Client: My target is 6,7-dimethyl-8-ribityllumazine synthase from Actinomycetes: MSKEGLPEISVNGKGRKVAVIAAQWYGKVTDALTERASQTLEEAGAEVTVVRVPGTFELPVACARLADKFDAMIALGVVVRGGTPHFDYVCEGATQGLIQVMVDTGKPIGFGVLTCNTEQEAIDRSGLPGSAEDKGREAAEAVLATLEAIESV

My starting design is a 91-residue minibinder: GIGEVEGLEESVQAVDVDSPEAEAELTEVADRLDAALRRNPPKSKLARKNLITSRIQFAQMMRSPQDEHMGNVFAKIFLRYIIEKYLRELR

Where do they meet?

Consultant: Binder helix 3 lies against the target's Pro108, Thr146 and Ile150, and helix 4 against its Thr95, Ile99 and Val103. Every structure and binding outcome here is computed, and none is measured. Each step mutates the binder and is compared with the working design, the best so far.

Client: What about lysine 49 to aspartate with glutamine 66 to asparagine?

Consultant: Lys49, in helix 3, touches the target's Ile150, and Gln66, in helix 4, its Leu114. The pair ranks worse. The pose shifts, and Asn66 hydrogen-bonds to target Thr115 and Arg125, but Asp49 has no steady partner. A short, charged side chain may suit that nonpolar spot poorly.

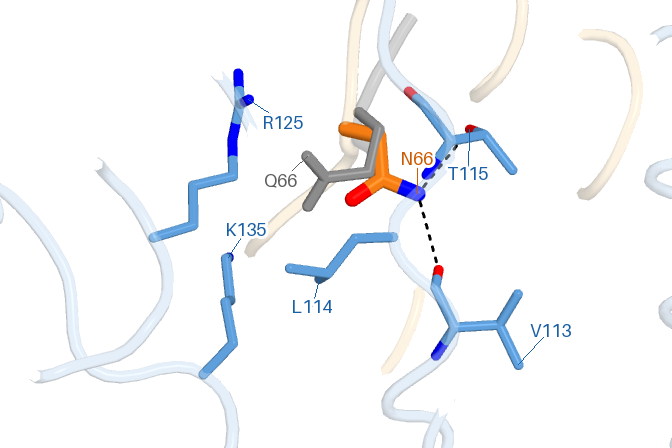
Glutamine 66 to asparagine near target Leu114, Thr115 and Arg125, with the old side chain gray, the new one orange and target residues blue. In every panel, a dashed line is a polar contact in that particular model; only those that persist from model to model count as bonds in the text.

Client: Phenylalanine 74 to serine with phenylalanine 78 to tyrosine?

Consultant: Both sit in helix 4, Phe74 against target Thr95 and Phe78 against Ile99 and Met102. Computed binding goes down sharply. Tyr78 keeps its partners and adds Val103, while Ser74 hardly reaches the target. Lost nonpolar bulk is a plausible cause, though either mutation could contribute.

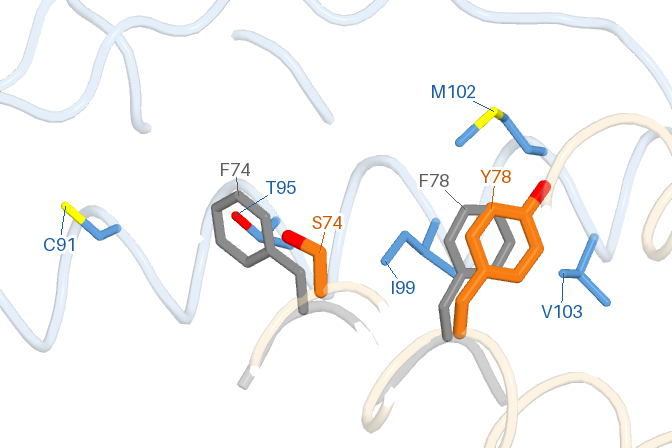
Phenylalanine 74 to serine and phenylalanine 78 to tyrosine, with target Thr95, Ile99 and Met102.

Client: Phenylalanine 74 to aspartate alone?

Consultant: This replaces the ring on target Thr95 and is predicted to impair binding. Asp74 still touches Thr95, but it probably covers less surface and pays to shed water from its charge.

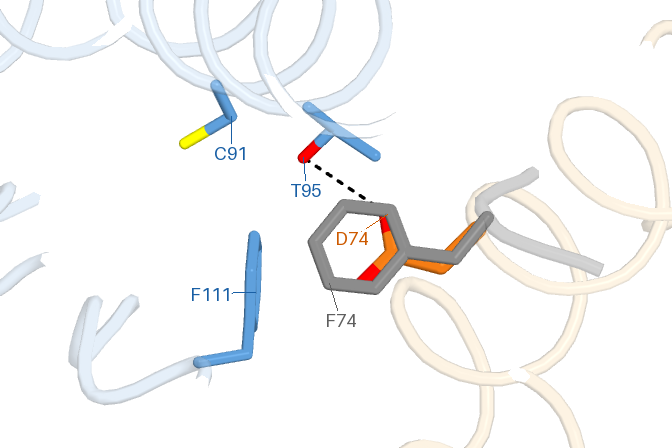
Phenylalanine 74 to aspartate, with target Cys91, Thr95 and Phe111.

Client: Phenylalanine 78 to tyrosine with lysine 85 to arginine?

Consultant: Phe78 rests on target Ile99 and Met102, and Lys85, further along helix 4, on Val103. The calculation disfavors the pair. Those contacts survive, and Arg85 adds a salt bridge to target Asp104, so the contacts don't explain the loss. Tyrosine's hydroxyl may be unwelcome among nonpolar neighbors.

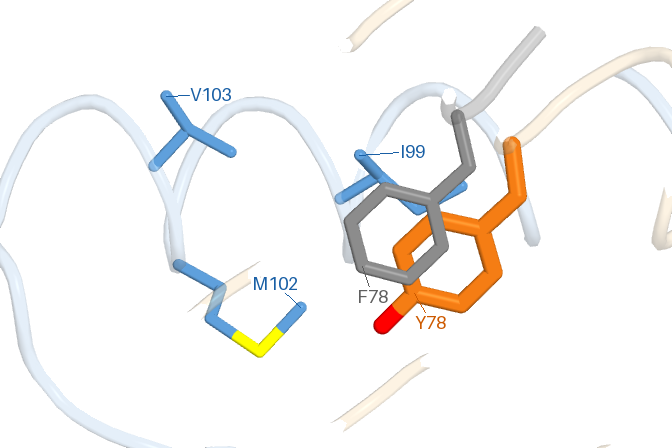
Phenylalanine 78 to tyrosine, with target Ile99, Met102 and Val103.

Client: Glutamine 60 to lysine with phenylalanine 78 to tyrosine?

Consultant: Gln60, in helix 3, meets target Ala142, while Phe78 covers Ile99 and Met102. This design ranks far worse, and its placement is too uncertain to read contacts from. Tyr78 keeps appearing in losing pairs, but none isolates it.

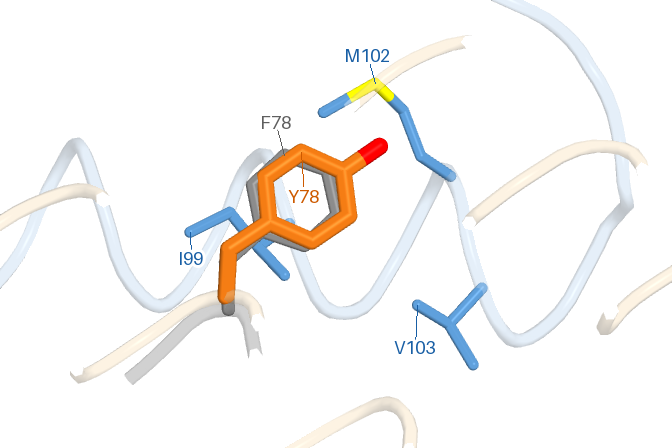
Phenylalanine 78 to tyrosine, shown with target Ile99, Met102 and Val103.

Client: Glutamine 66 to leucine with valine 73 to tyrosine?

Consultant: Gln66 touches target Leu114, and Val73, also in helix 4, grazes Glu92. The ranking is about the same. Tyr73 lies against target Glu92 and hydrogen-bonds to Gln96, but Leu66 finds no lasting contact and the binder's Tyr81 loses Gln96. Gains and losses may cancel.

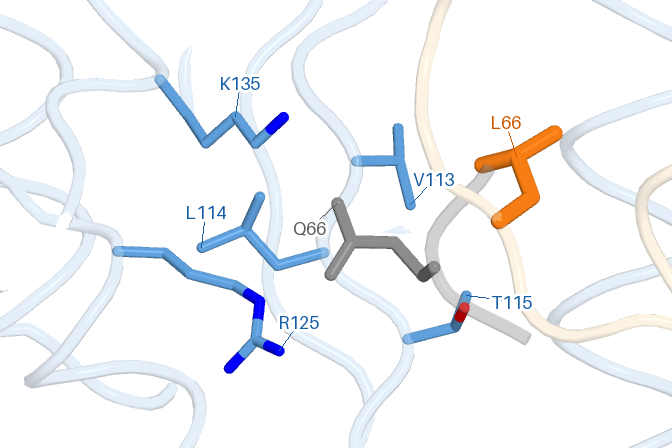
Glutamine 66 to leucine, with target Leu114, Thr115 and Arg125.

Client: Phenylalanine 78 to tryptophan?

Consultant: Phe78's partners are target Ile99 and Met102, and the mutant is predicted to bind worse. Trp78 trades Met102 for Phe111, the pose moves, and the binder's Gln57 loses target Pro108 and Thr146. The larger ring probably doesn't fit without displacing the binder.

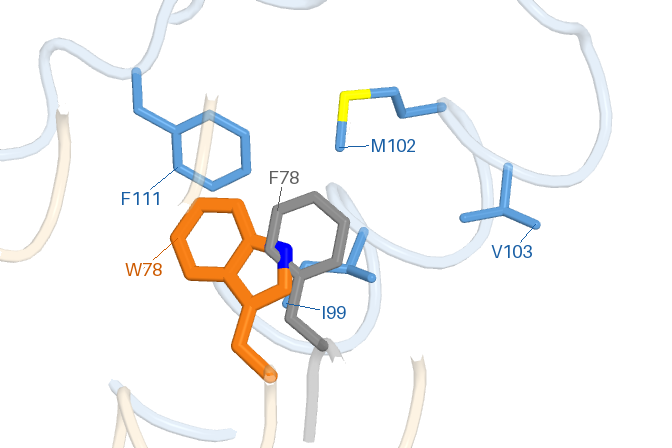
Phenylalanine 78 to tryptophan, with target Ile99, Met102 and Phe111.

Client: Serine 54 to alanine with tyrosine 81 to phenylalanine?

Consultant: Ser54, in helix 3, brushes target Met102 and Val103. Tyr81, in helix 4, lies across Gln96, Ile99 and Gln100. Computed binding holds roughly level. Ala54 stays marginal and Phe81 keeps all of tyrosine's partners, suggesting that neither hydroxyl matters much.

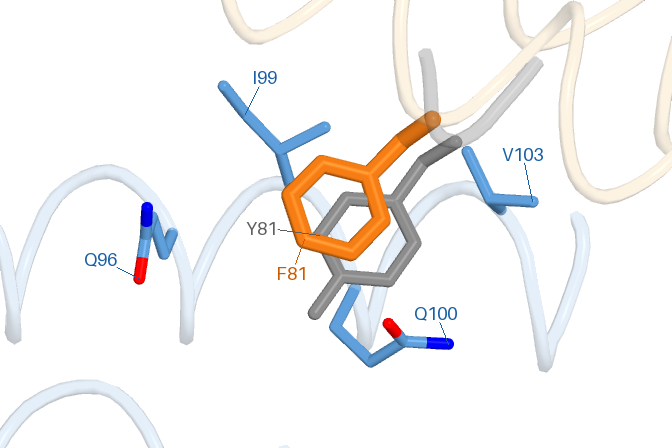
Tyrosine 81 to phenylalanine, with target Gln96, Ile99 and Gln100.

Client: Tyrosine 81 to lysine?

Consultant: This removes the ring lying on target Gln96, Ile99 and Gln100. It is predicted to improve binding, and Lys81 enters the working design. Lysine keeps those contacts and adds a hydrogen bond to Gln100, although the binder's Gln66 loses target Leu114. Its carbon chain can cover isoleucine while its amine meets glutamine, which likely suits this partly polar patch.

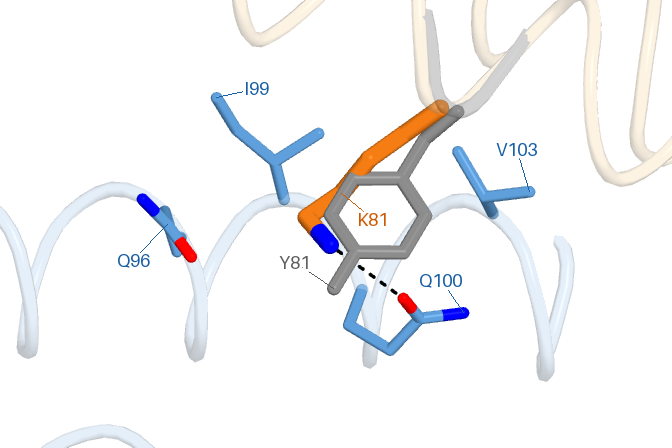
Tyrosine 81 to lysine, with target Gln96, Ile99 and Gln100.

Client: Isoleucine 56 to threonine with phenylalanine 74 to asparagine?

Consultant: In the working design, Ile56 of helix 3 touches target Ala149 and Ile150, and Phe74 touches Thr95. Computed binding goes down. Thr56 meets Thr146 instead, and Asn74 stays on Thr95. Both are smaller and more polar, so either could weaken the hydrophobic packing.

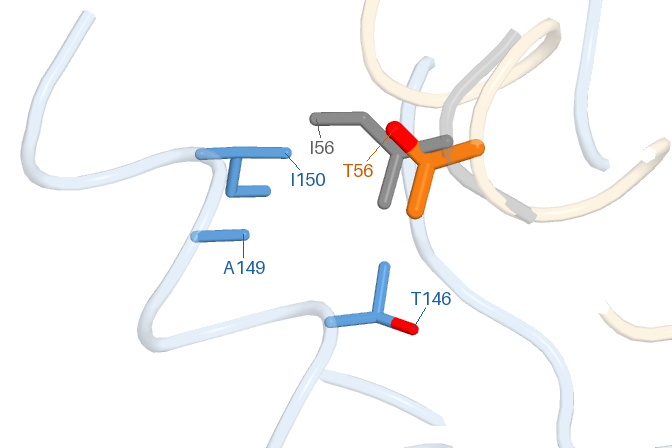
Isoleucine 56 to threonine, with target Thr146, Ala149 and Ile150.

Client: Glutamine 57 to histidine?

Consultant: Gln57, in helix 3, sits against target Met102, Pro108 and Thr146 and hydrogen-bonds to the Ile109 backbone. The calculation has no clear preference. His57 keeps the packing without that bond, so filling the space may matter more. The binder's Phe74 also gains target Ile99, which could compensate.

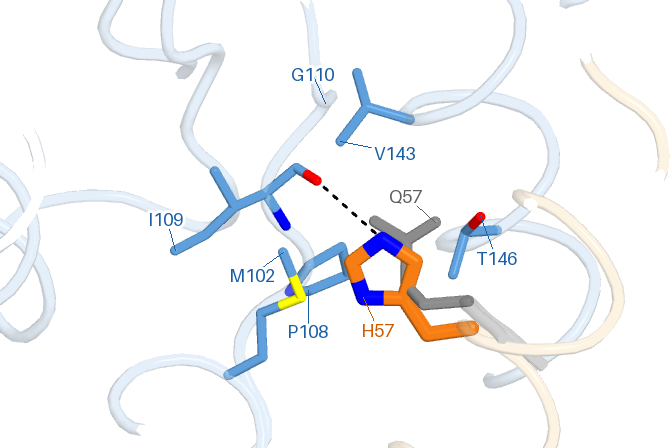
Glutamine 57 to histidine, with target Met102, Pro108, Ile109 and Thr146.

Client: Serine 54 to methionine?

Consultant: Ser54 now touches target Val103. The mutant ranks about level. Met54 reaches only that same valine, and the pose shifts as helix 3 swaps some contacts for others. The added length apparently buys nothing overall.

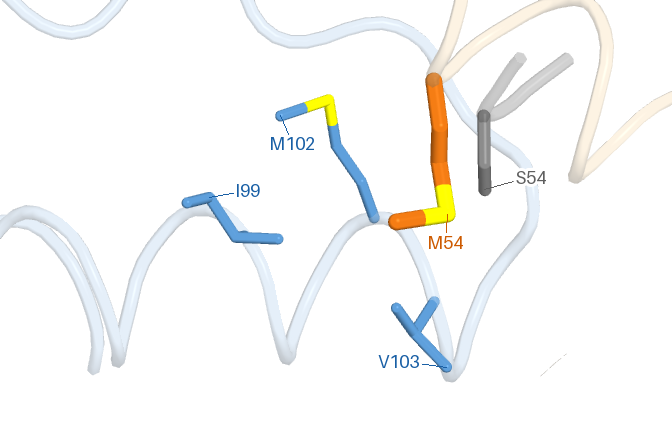
Serine 54 to methionine, with target Ile99, Met102 and Val103.

Client: Glutamine 60 to alanine?

Consultant: Gln60 only skims target Ala142, Ala145 and Thr146. The mutation is disfavored by the calculation. Ala60 just grazes Thr146, and the binder's Lys49 loses target Val153. Such light contacts explain little, though glutamine may help seat helix 3.

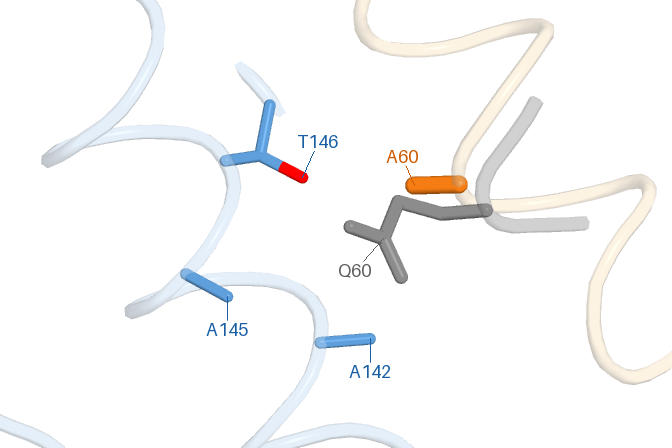
Glutamine 60 to alanine, with target Ala142, Ala145 and Thr146.

Client: Serine 64 to leucine?

Consultant: Ser64, in the loop between helices 3 and 4, has faint contact with target Lys135 and Glu138. Predicted binding is essentially unchanged. Leu64 settles against Glu138, but a charged neighbor probably offers leucine little reward.

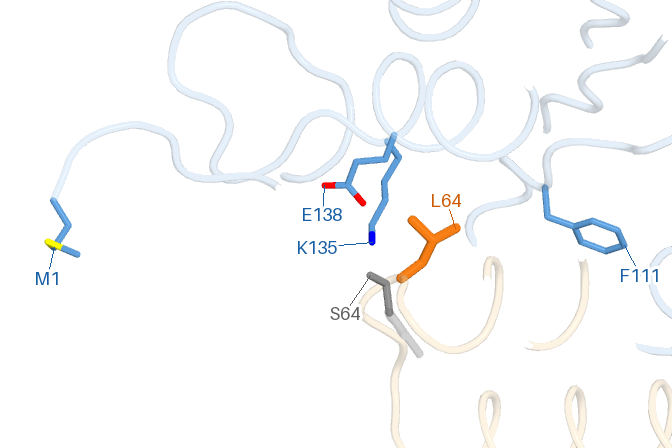
Serine 64 to leucine, with target Lys135 and Glu138.

Client: Arginine 88 to lysine?

Consultant: Arg88, late in helix 4, hardly reaches target Gln100 and Asp104. The two designs rank about alike. Lys88 keeps the charge and makes no stable contact, as might be expected at the interface's edge.

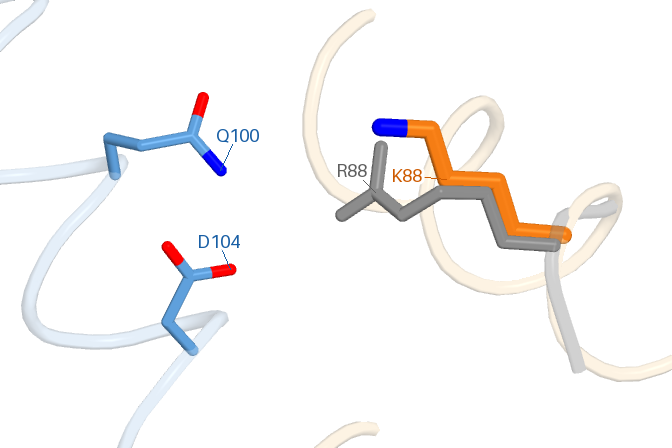
Arginine 88 to lysine, with target Gln100 and Asp104.

Client: Lysine 49 to isoleucine with phenylalanine 74 to tyrosine?

Consultant: Lys49 now touches target Val153, and Phe74 touches Thr95. Computed binding goes up greatly, and both mutations join Lys81 in the working design. Ile49 nestles against target Gly106, Ile150 and Val153, while Tyr74 reaches Ile99 and Phe111. The pose shifts, with the binder's Lys45 and Arg48 gaining Val153. Better hydrophobic packing on both helices is the likely reason, but the credit can't be divided.

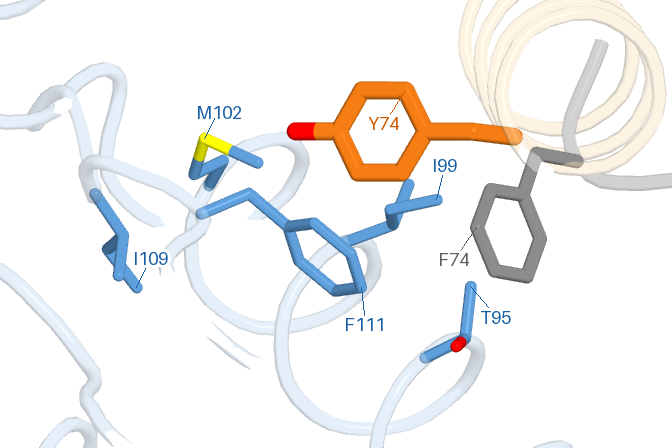
Phenylalanine 74 to tyrosine, with target Thr95, Ile99 and Phe111.

Client: Isoleucine 49 to valine with threonine 53 to methionine?

Consultant: Ile49 contacts target Gly106, Ile150 and Val153, and Thr53, one turn along, Pro108 and Thr146. The pair is predicted to bind much worse. Val49 keeps the same partners, and Met53 adds Met102, Gly106 and Lys107, so lost contacts aren't the explanation. Methionine may crowd the site, or valine may fill its spot less well.

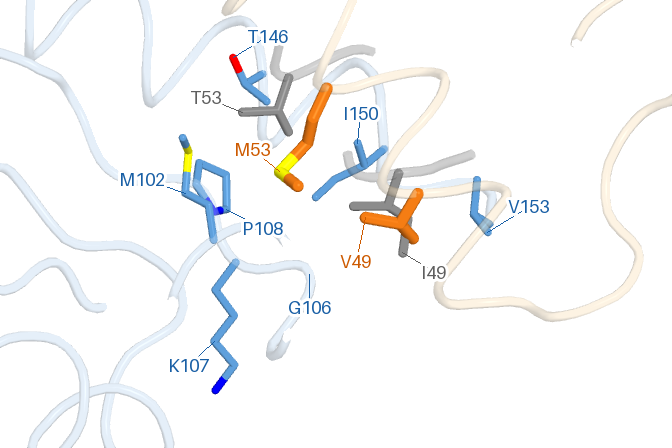
Isoleucine 49 to valine and threonine 53 to methionine, with target Gly106, Pro108, Thr146 and Ile150.

Client: Leucine 46 to histidine with glutamine 66 to alanine?

Consultant: Leu46, early in helix 3, skims the target from Val103 to Gly106, and Gln66 now grazes Arg125 and Glu133. The calculation strongly disfavors the pair. His46 meets target Thr105, while Ala66 forms a backbone hydrogen bond with Thr115 and touches Cys116, Glu121 and Arg125. Among other changes, the binder's Gln60, Arg63 and Ser64 lose target Glu138, Leu6 and Glu133, respectively. That rearrangement may cost more than it gains.

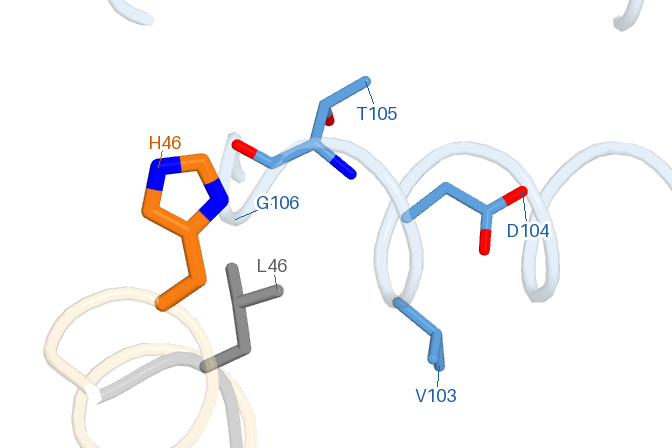
Leucine 46 to histidine, with target Val103, Asp104, Thr105 and Gly106.

Client: Which design is best overall?

Consultant: The one carrying lysine 49 to isoleucine, phenylalanine 74 to tyrosine and tyrosine 81 to lysine. It ranks far better than the start, and its interface is predicted with confidence: GIGEVEGLEESVQAVDVDSPEAEAELTEVADRLDAALRRNPPKSKLARINLITSRIQFAQMMRSPQDEHMGNVYAKIFLRKIIEKYLRELR

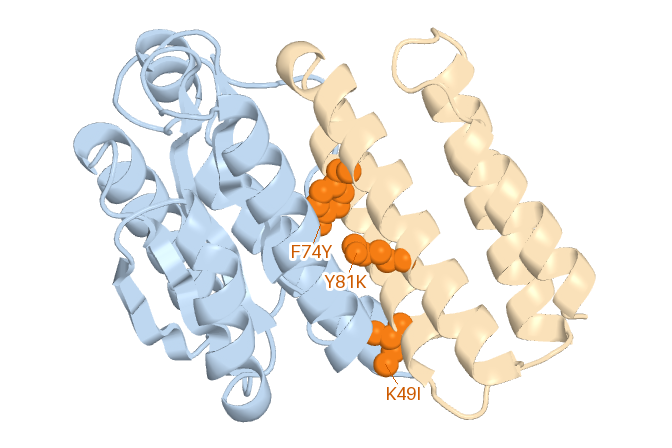
The whole final complex, with the target pale blue, the binder pale orange and side chains that differ from the start as orange spheres.

Client: What does this target want from a binder?

Consultant: The predictions favor a snug nonpolar center with polar edges. On binder helix 4, that means aromatic rings at 74 and 78 over target Ile99, with Tyr74 reaching Phe111 and Phe78 reaching Met102 and Val103. Position 81 benefits from lysine, long enough to cover Ile99 and hydrogen-bond to target Gln96 and Gln100.

On helix 3, the favored design has isoleucine at 49 against target Ile150 and Val153, a compact threonine at 53 against Pro108, and isoleucine at 56 against Ala142 and Thr146, although these positions change only in pairs. Glutamine at 60, which now hydrogen-bonds to target Glu138, is preferred to alanine. At the edges, the binder's Asp67 forms salt bridges with target Arg125 and Lys135, and its Lys85 with Asp104. Positions 54, 57, 64 and 88 tolerate the replacements tried.

The predictions argue against small polar or charged residues at 74 and tryptophan at 78. More tentatively, they discourage tyrosine at 78, aspartate at 49 and methionine at 53. Extra contacts alone are a poor guide, and the calculation seems to favor side chains that match their patch in both size and polarity.